Designing a minibinder against restriction endonuclease subunit S

The target is a bacterial restriction endonuclease subunit S, or possibly one domain of it. Its binding site is a mostly helical surface where hydrophobic side chains lie alongside polar and charged ones.

Target sequence: MQTIPLGKKFHPKRGRSLQARDMICGDTPVISGGLKPAGFHNEANTTAPVITISASGANAGFVSVWGEPVWSADSSYIDSTITKYVYTYYLFLKNKQKEIYDMQTGSGQPHIYPKHIELLEIVDLSDCEFDDFEQMVRPLFDMIHENKKQIDYLSKIRDLLLPKLISGEIKI

The starting binder, 80 residues long: MKRRRKELIGFMASIVPSVAKDEDPELAFQLAKKYVKQLKKDSDDKDDLKEFLKYFKQFMKDDDDDGKELLKFVKKLIKE

Backbone model:
Amino acid sequence: MQTIPLGKKFHPKRGRSLQARDMICGDTPVISGGLKPAGFHNEANTTAPVITISASGANAGFVSVWGEPVWSADSSYIDSTITKYVYTYYLFLKNKQKEIYDMQTGSGQPHIYPKHIELLEIVDLSDCEFDDFEQMVRPLFDMIHENKKQIDYLSKIRDLLLPKLISGEIKI
Amino acid sequence: MKRRRKELIGFMASIVPSVAKDEDPELAFQLAKKYVKQLKKDSDDKDDLKEFLKYFKQFMKDDDDDGKELLKFVKKLIKE
């Protein structure tokens, strides 16, 4: 298969630092260097769907995809203002997750920046092939995002109720 | 177009195992299901399904535990 550097297609954007003192209560995930959101805010700097790529720490280069807008902080992002093929590129990048981790720089604090992601060789699909693949996978991701929201909601209910069932505060 | 289609089938066969290894096995199973269903719908014969299974088996040869369930699932999907 023929490949092309990702940077020939587009450039990932760097997020904007958001200090804890500046976070305002809300439901928008704040995406930094970890495997999970660092917190929540009341506004986003991305448009869904969006790929985030953690920028710093032991997990620098961790690739995630979100069906909702997020605030990219200590991460890079590829959102729907950058490409209409976000889910297709997520699958390309996730397929290269190990290679991305191997690109980490900095002995004390590993980093992954847009310039590292731009060097990755991706399959050079035609516009028609990108359209077809994205159309195939988008409903799949929509369903998975919806299921994850339901599982998260049920897990929060479980976590609220289970200690009370065990302690006897709530009777079966 | 036939050569390009075979390349795309090979590409799809490589992604599914990769996604499963990357701690998203539910996505991998759903992607395999969707793509096999699409191949069955679009194909006038079974050559596309054979090509997908051929490449998929090749990508799974070096996988031990994680790949066996996914391979069984894909084989079952193709037989349906």
């Amino acid at each position: 298969m023929q490949t092309i550097p990702l940077g020939k297609k587009f450039h990932p954007k760097r997020g904007r630092s958001l200090q804890a003192r500046d976070m305002i209560c809300g439901d928008t995930p704040v995406i930094s260097g970890g495997l999970k959101p660092a917190g929540f805010h009341n506004e986003a700097n991305t448009t869904a769907p969006v790929i985030t790529i953690s920028a710093s720490g032991a997990n620098a280069g961790f690739v995630s995809v979100w069906g909702e807008p997020v605030w990219s902080a200590d991460s890079s992002y590829i959102d729907s203002t950058i490409t209409k093929y976000v889910y297709t590129y997520y699958l390309f990048l996730k397929n290269k997750q190990k290679e991305i981790y191997d690109m980490q720089t900095g002995s004390g604090q590993p980093h992954i920046y847009p310039k590292h992601i731009e060097l990755l060789e991706i399959v050079d699909l035609s516009d028609c092939e990108f359209d077809d693949f994205e159309q195939m996978v988008r409903p799949l991701f929509d369903m998975i995002h919806e299921n994850k929201k339901q599982i998260d909601y049920l897990s929060k209910i479980r976590d609220l109720l289970l200690p009370k069932l065990i302690s006897g505060e709530i009777k079966i | 177009m036939k050569r390009r289609r075979k390349e795309l089938i090979g590409f799809m066969a490589s992604i599914v195992p990769s996604v499963a290894k990357d701690e998203d096995p539910e996505l991998a199973f759903q992607l395999a299901k969707k793509y096999v269903k699409q191949l069955k719908k679009d194909s006038d014969d079974k050559d596309d399904l054979k090509e997908f299974l051929k490449y998929f088996k090749q990508f799974m040869k070096d996988d031990d535990d994680d790949g066996k369930e996914l391979l069984k699932f894909v084989k079952k999907l193709i037989k349906e």

At the start, the binder's first helix lies against target residues including F92, N95, V123, E129 and F133, while its second covers target M136, L140, F141, M143 and I144. All structures and outcomes here are computed rather than measured, and real binding may differ. Each candidate is made from and compared with the working design, the best so far.

Binder L8, in the first helix, rests against target E129. Does L8R reduce the binder's affinity for the target?

Result: Yes, predicted affinity decreases, and L8 stays. Arginine could in principle pair with the glutamate, but no reliable bound structure emerges. Leucine's nonpolar bulk may matter more.

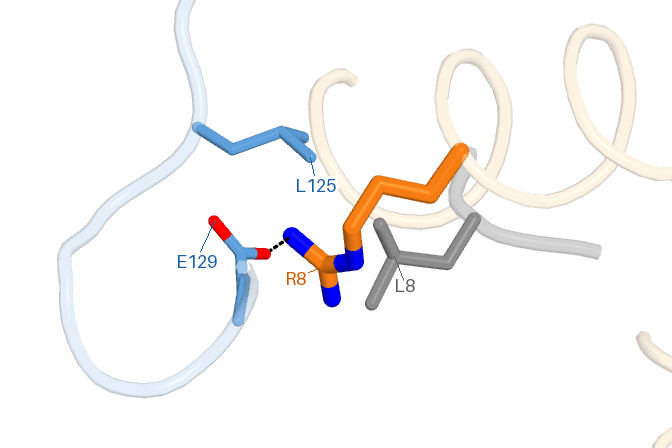
L8R near target L125 and E129, with the old side chain gray, the new one orange and target residues blue. Here and below, any dashes link polar atoms that lie close in one sampled model; a bond that most other predictions lack is treated as absent in the text.

Farther along that helix, S18 touches target N95 and D22 touches target K94. What do S18D and D22P do to the interaction?

Result: They are predicted to loosen it greatly and are discarded. The binder's placement becomes uncertain. Proline may disrupt the helix, though its effect cannot be separated from the aspartate's.

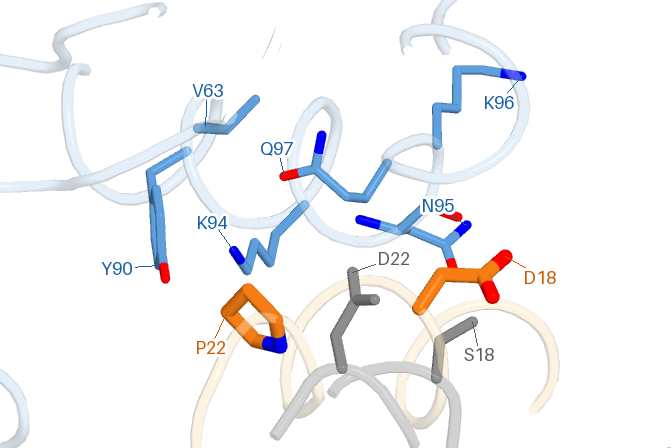
D22P and S18D, overlaid on the earlier pose, near target K94 and N95.

Binder L8 meets target E129, M12 meets target F133 and M136, and loop residue D24 grazes target K148. Do L8M, M12L and D24Y affect binding?

Result: They seem to: modelled binding weakens sharply, and all three are dropped. Reshaping two interface side chains may spoil their fit, but there is no trustworthy complex to confirm this.

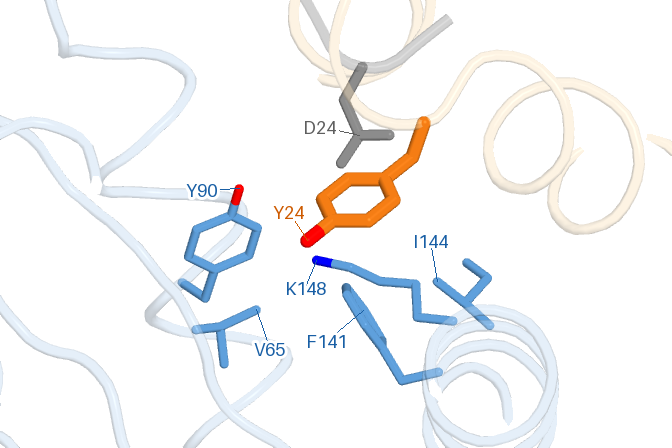
D24Y near target Y90, F141, I144 and K148.

Binder D22 touches target K94, and L27, in the second helix, lies on target F141 and I144. Do D22E and L27N reduce affinity?

Result: Yes, predicted affinity falls steeply, with no clear binding position, and neither is kept. Polar asparagine probably suits that hydrophobic patch poorly, although D22E may contribute.

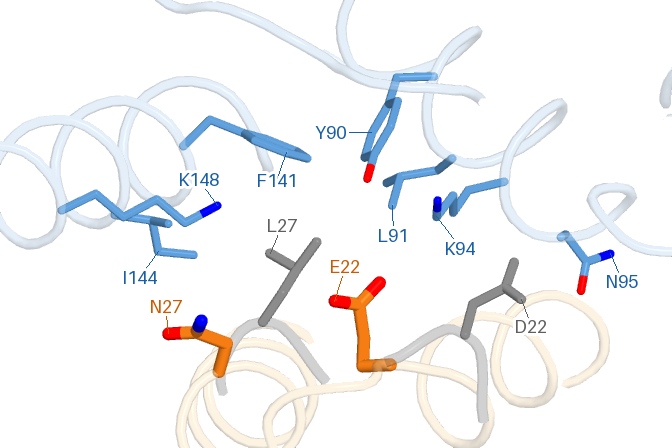
L27N and D22E, overlaid on the earlier pose, near target K94, F141 and I144.

Binder L8 contacts target E129, F11 nestles among target M1, F92 and V123, and S14 brushes target N95. What do L8G, F11E and S14A do to the interaction?

Result: The modelled interaction becomes much looser, with no dependable pose, and the candidate is set aside. Removing a leucine and putting a charge among nonpolar residues are plausible causes.

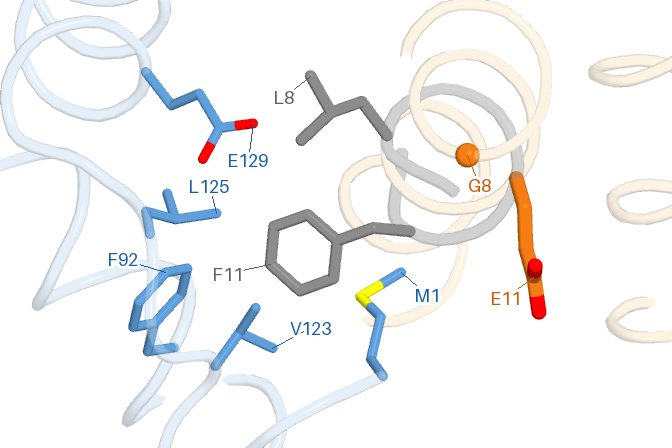
F11E and L8G, overlaid on the earlier pose, near target F92, V123 and E129.

Binder S18 touches target N95, Q30 lies on target L140 and M143, and K34 on target M136 and L140. Do S18H, Q30L and K34W affect binding?

Result: They seem to: predicted binding weakens, so the starting design remains. The bound arrangement is uncertain, though the larger rings may be hard to accommodate.

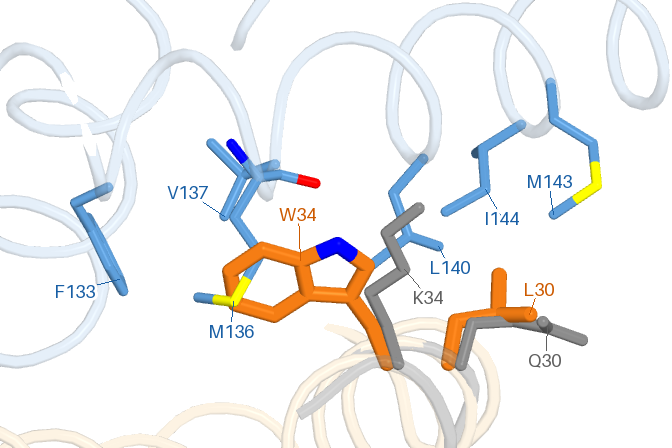
K34W and Q30L, overlaid on the earlier pose, near target M136, L140 and M143.

Binder Y35, in the second helix, touches target M136, while F56, in the third, has no stable target contact. Do Y35F and F56A reduce affinity?

Result: No, predicted affinity increases, and both enter the working design. F35 touches target F133 as well as M136. Binder L31 gains target L91 and S14 gains a backbone hydrogen bond to target N95, while M12 loses target F133. Shedding the hydroxyl likely suits this nonpolar patch, but neither mutation is tested alone.

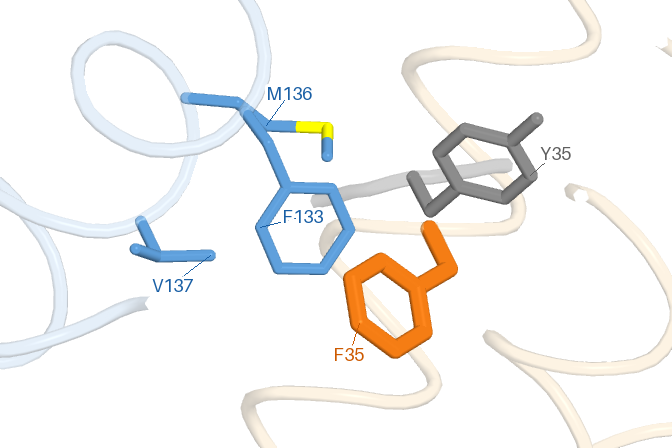
Y35F near target F133, M136 and V137.

Binder L39, in the second helix, makes no lasting contact with the target. What does L39Q do to the interaction?

Result: It is predicted to loosen it greatly, leaving the pose unresolved, so L39 stays. This leucine may support the binder's own fold, which a polar glutamine could unsettle.

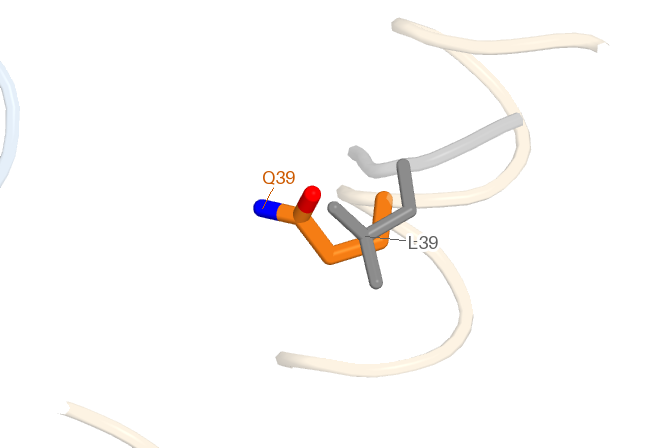
L39Q, overlaid on the earlier pose, with no target residue close enough to draw.

Binder loop residue K2 has no regular target partner, and Q30 touches target L140 and M143. Do K2R and Q30M affect binding?

Result: They seem to: computed binding improves, and both are carried forward. M30 keeps those contacts and adds target I144, R2 stays unengaged, and F11 loses target M1. Methionine's flexible, nonpolar chain plausibly fits this surface better, though K2R may also help.

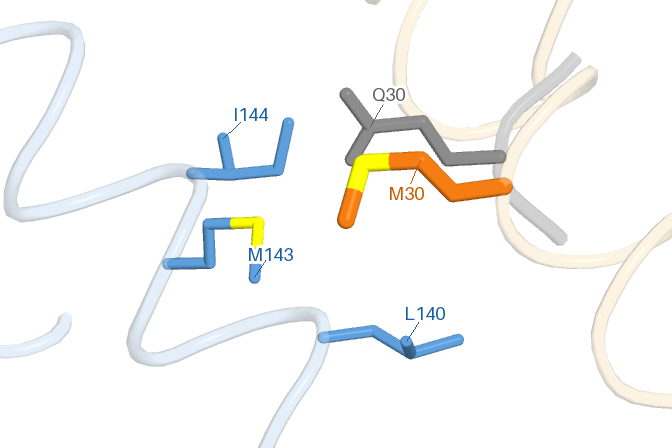
Q30M near target L140, M143 and I144.

Binder R5, in the opening loop, has no consistent target contact. Does R5S reduce affinity?

Result: No, affinity is predicted to rise, and S5 is kept. It hydrogen bonds to target E129, and binder R4 shifts its salt bridge from there to target D132. Binder E7 and L8 gain target V123 and L125 respectively, although hydrogen bonds from R4 to the target D124 backbone and from S14 to target N95 disappear. The small serine may let this end settle more snugly.

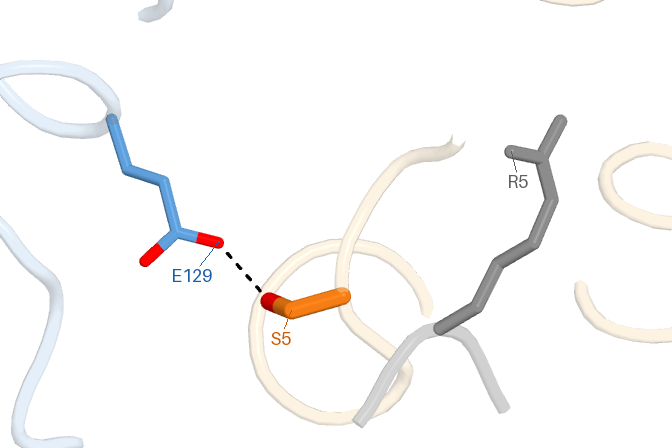
R5S near target E129.

Binder E7, in the first helix, now leans on target V123. What does E7K do to the interaction?

Result: Nothing notable; the predicted interaction holds, and E7 stays. Lysine keeps that contact and hydrogen bonds to the target D124 backbone, while binder F11 gains target L125. Extra contacts need not mean a better design.

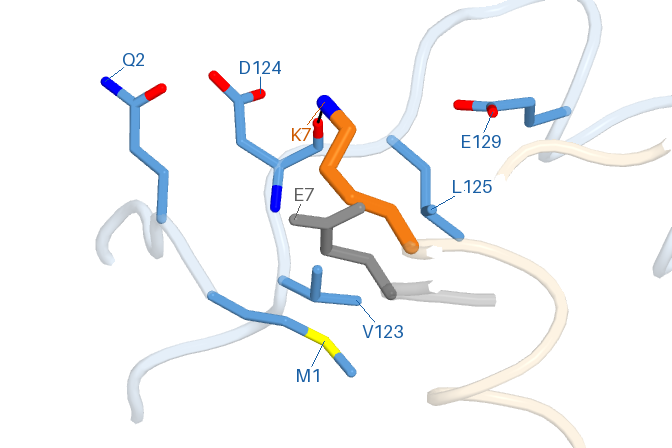
E7K near target V123, D124 and L125.

Binder S14 grazes target N95, while S18 rests on it and hydrogen bonds to it. Loop residue E23 hydrogen bonds to target Y90 and touches target K94. Do S14M, S18G and E23G affect binding?

Result: They seem to: predicted binding improves, and all three are adopted. M14 and G18 only skim target N95 and G23 has no lasting contact, but binder F11 gains target L125 and D22 gains target Q97. The glycines may let the helix reseat, though the contacts do not clearly explain the gain.

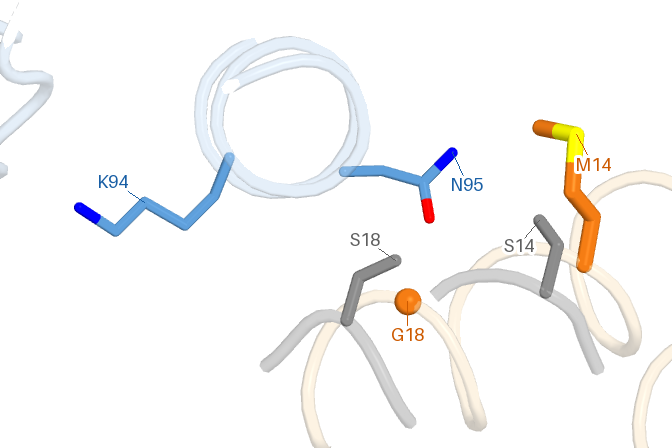
S18G and S14M near target K94 and N95.

Binder L31, in the second helix, lies against target L91 and L140. Does L31M reduce affinity?

Result: No, modelled affinity increases, and M31 joins the working design. It keeps both partners, and binder L27 gains target L140 and I144, while D22 loses target Q97 and K34 loses target L140. An unbranched side chain may help the helix fit this hydrophobic surface.

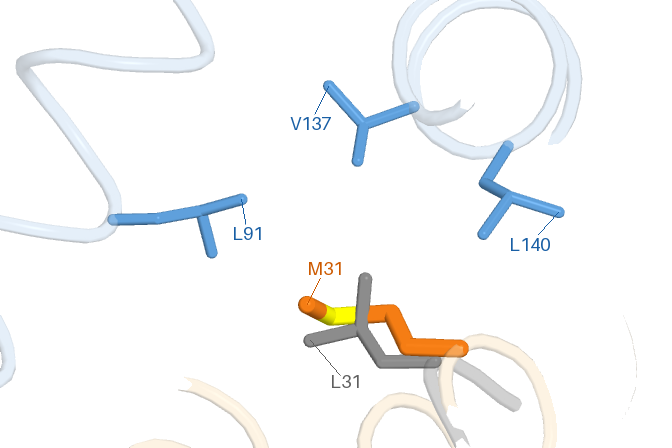
L31M near target L91, V137 and L140.

Binder E7 touches target V123, G10 brushes target M1, and D65, in the fourth helix, has no stable target contact. What do E7K, G10D and D65E do to the interaction?

Result: They are expected to loosen it, and none is kept. K7 holds target V123 and again bonds to the target D124 backbone, but D10 and E65 find no steady partner. Binder L8 loses target L125 and E129, and L27 loses target L140, which may account for the decline.

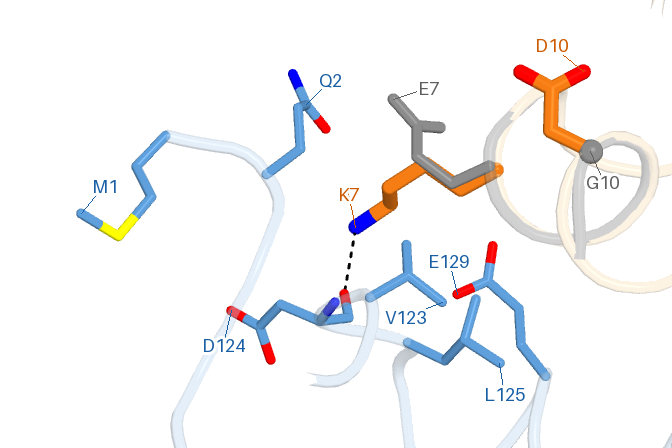
E7K and G10D near target M1, V123, D124 and L125.

Binder E7 still lies on target V123, with G10 just reaching target M1. Do E7K and G10D affect binding without D65E?

Result: They seem to: predicted binding weakens greatly, and the pair is dropped. K7 and D10 behave as before, while binder L8 loses target L125 and D22 loses its salt bridge to target K94. Since E7K was neutral in an earlier design, suspicion falls on the aspartate, perhaps too large or too charged here. The contacts do not explain why D65E softens the loss.

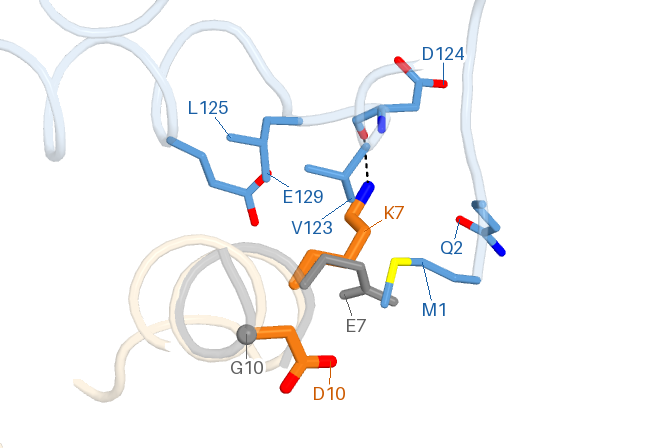
E7K and G10D near target M1, V123, D124 and L125.

Binder M12 touches target F133 and M136 in the working design. Does M12V reduce affinity?

Result: Yes, computed affinity decreases, so M12 stays. Valine reaches only target F133. Binder M31 loses target L140 as K34 gains it, and F35 loses target F133 and V137. A short, branched side chain probably cannot span this patch.

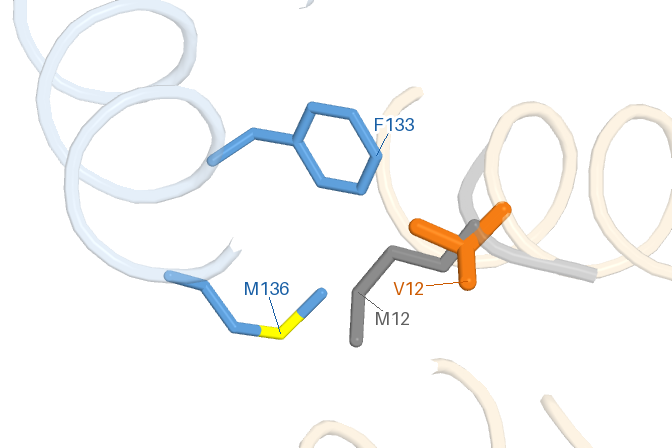
M12V near target F133 and M136.

Binder L8 contacts target L125, E129 and F133; M12 contacts target F133 and M136; and I15 contacts target L91, N95 and F133. What do L8I, M12R and I15F do to the interaction?

Result: They loosen the predicted interaction severely and are rejected. No credible complex emerges. Burying arginine's charge is a likely cause, though all three alter the packing around target F133.

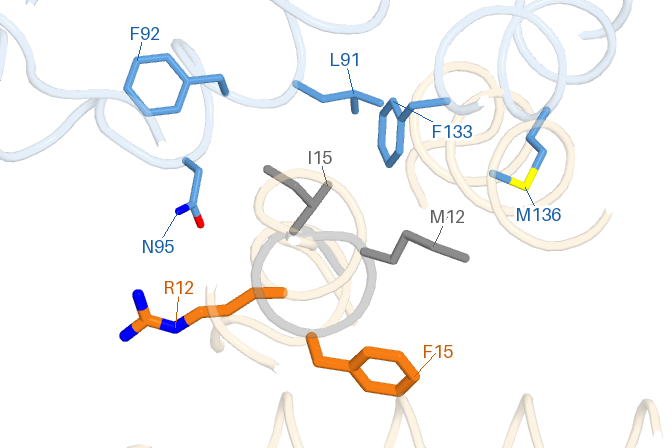
I15F and M12R, overlaid on the earlier pose, near target L91, F133 and M136.

Binder I15 sits against target L91, N95 and F133, G18 skims target N95, and M31 touches target L91 and L140. Do I15Y, G18L and M31N affect binding?

Result: They seem to: modelled binding is far weaker, the pose is uncertain, and the working design stands. Added bulk at 15 and 18 may crowd the interface, and asparagine may forfeit hydrophobic contact.

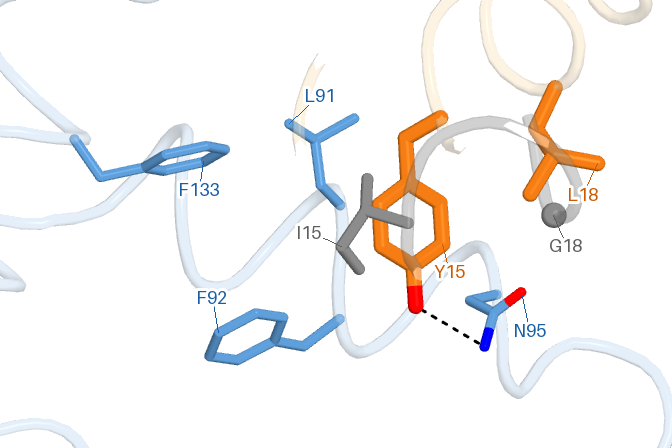
I15Y and G18L near target L91, F92, N95 and F133.

The best design overall carries K2R, R5S, S14M, S18G, E23G, Q30M, L31M, Y35F and F56A. It is predicted to bind far better than the start, with a confidently modelled interface.

Final sequence: MRRRSKELIGFMAMIVPGVAKDGDPELAFMMAKKFVKQLKKDSDDKDDLKEFLKYAKQFMKDDDDDGKELLKFVKKLIKE

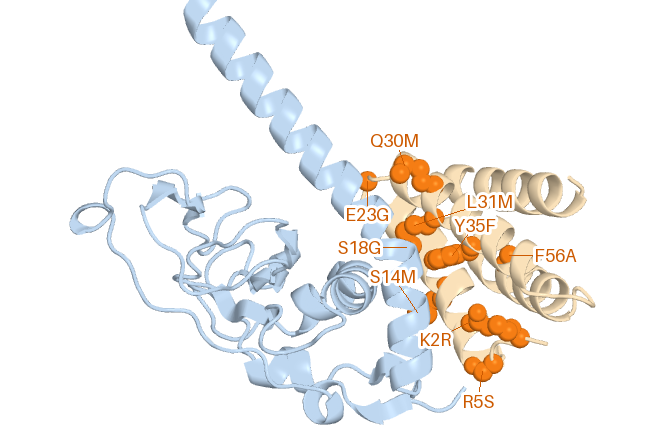
The final complex, with the target pale blue, the binder pale orange and side chains that differ from the start as orange spheres.

The predictions favor a hydrophobic face spread over two helices. On the first, binder L8, F11, M12 and I15 surround target F133, with long methionine preferred to valine at 12. On the second, L27, M30 and M31 cover target L140, with methionine preferred to leucine at 31, and the nonpolar ring of F35 meets target F133, M136 and V137. Polar contacts belong at the edges: a small hydrogen-bonding residue at 5 for target E129, and salt bridges from R4 to target D132 and from D22 to target K94.

The predictions argue against arginine at binder position 8 and glutamine at 39, even though L39 lies outside the interface. Less firmly, because these mutations came in groups, they also disfavor charge at 10, 11 and 12, asparagine at 27 and 31, aromatic rings at 15, larger residues at 18, and proline at 22.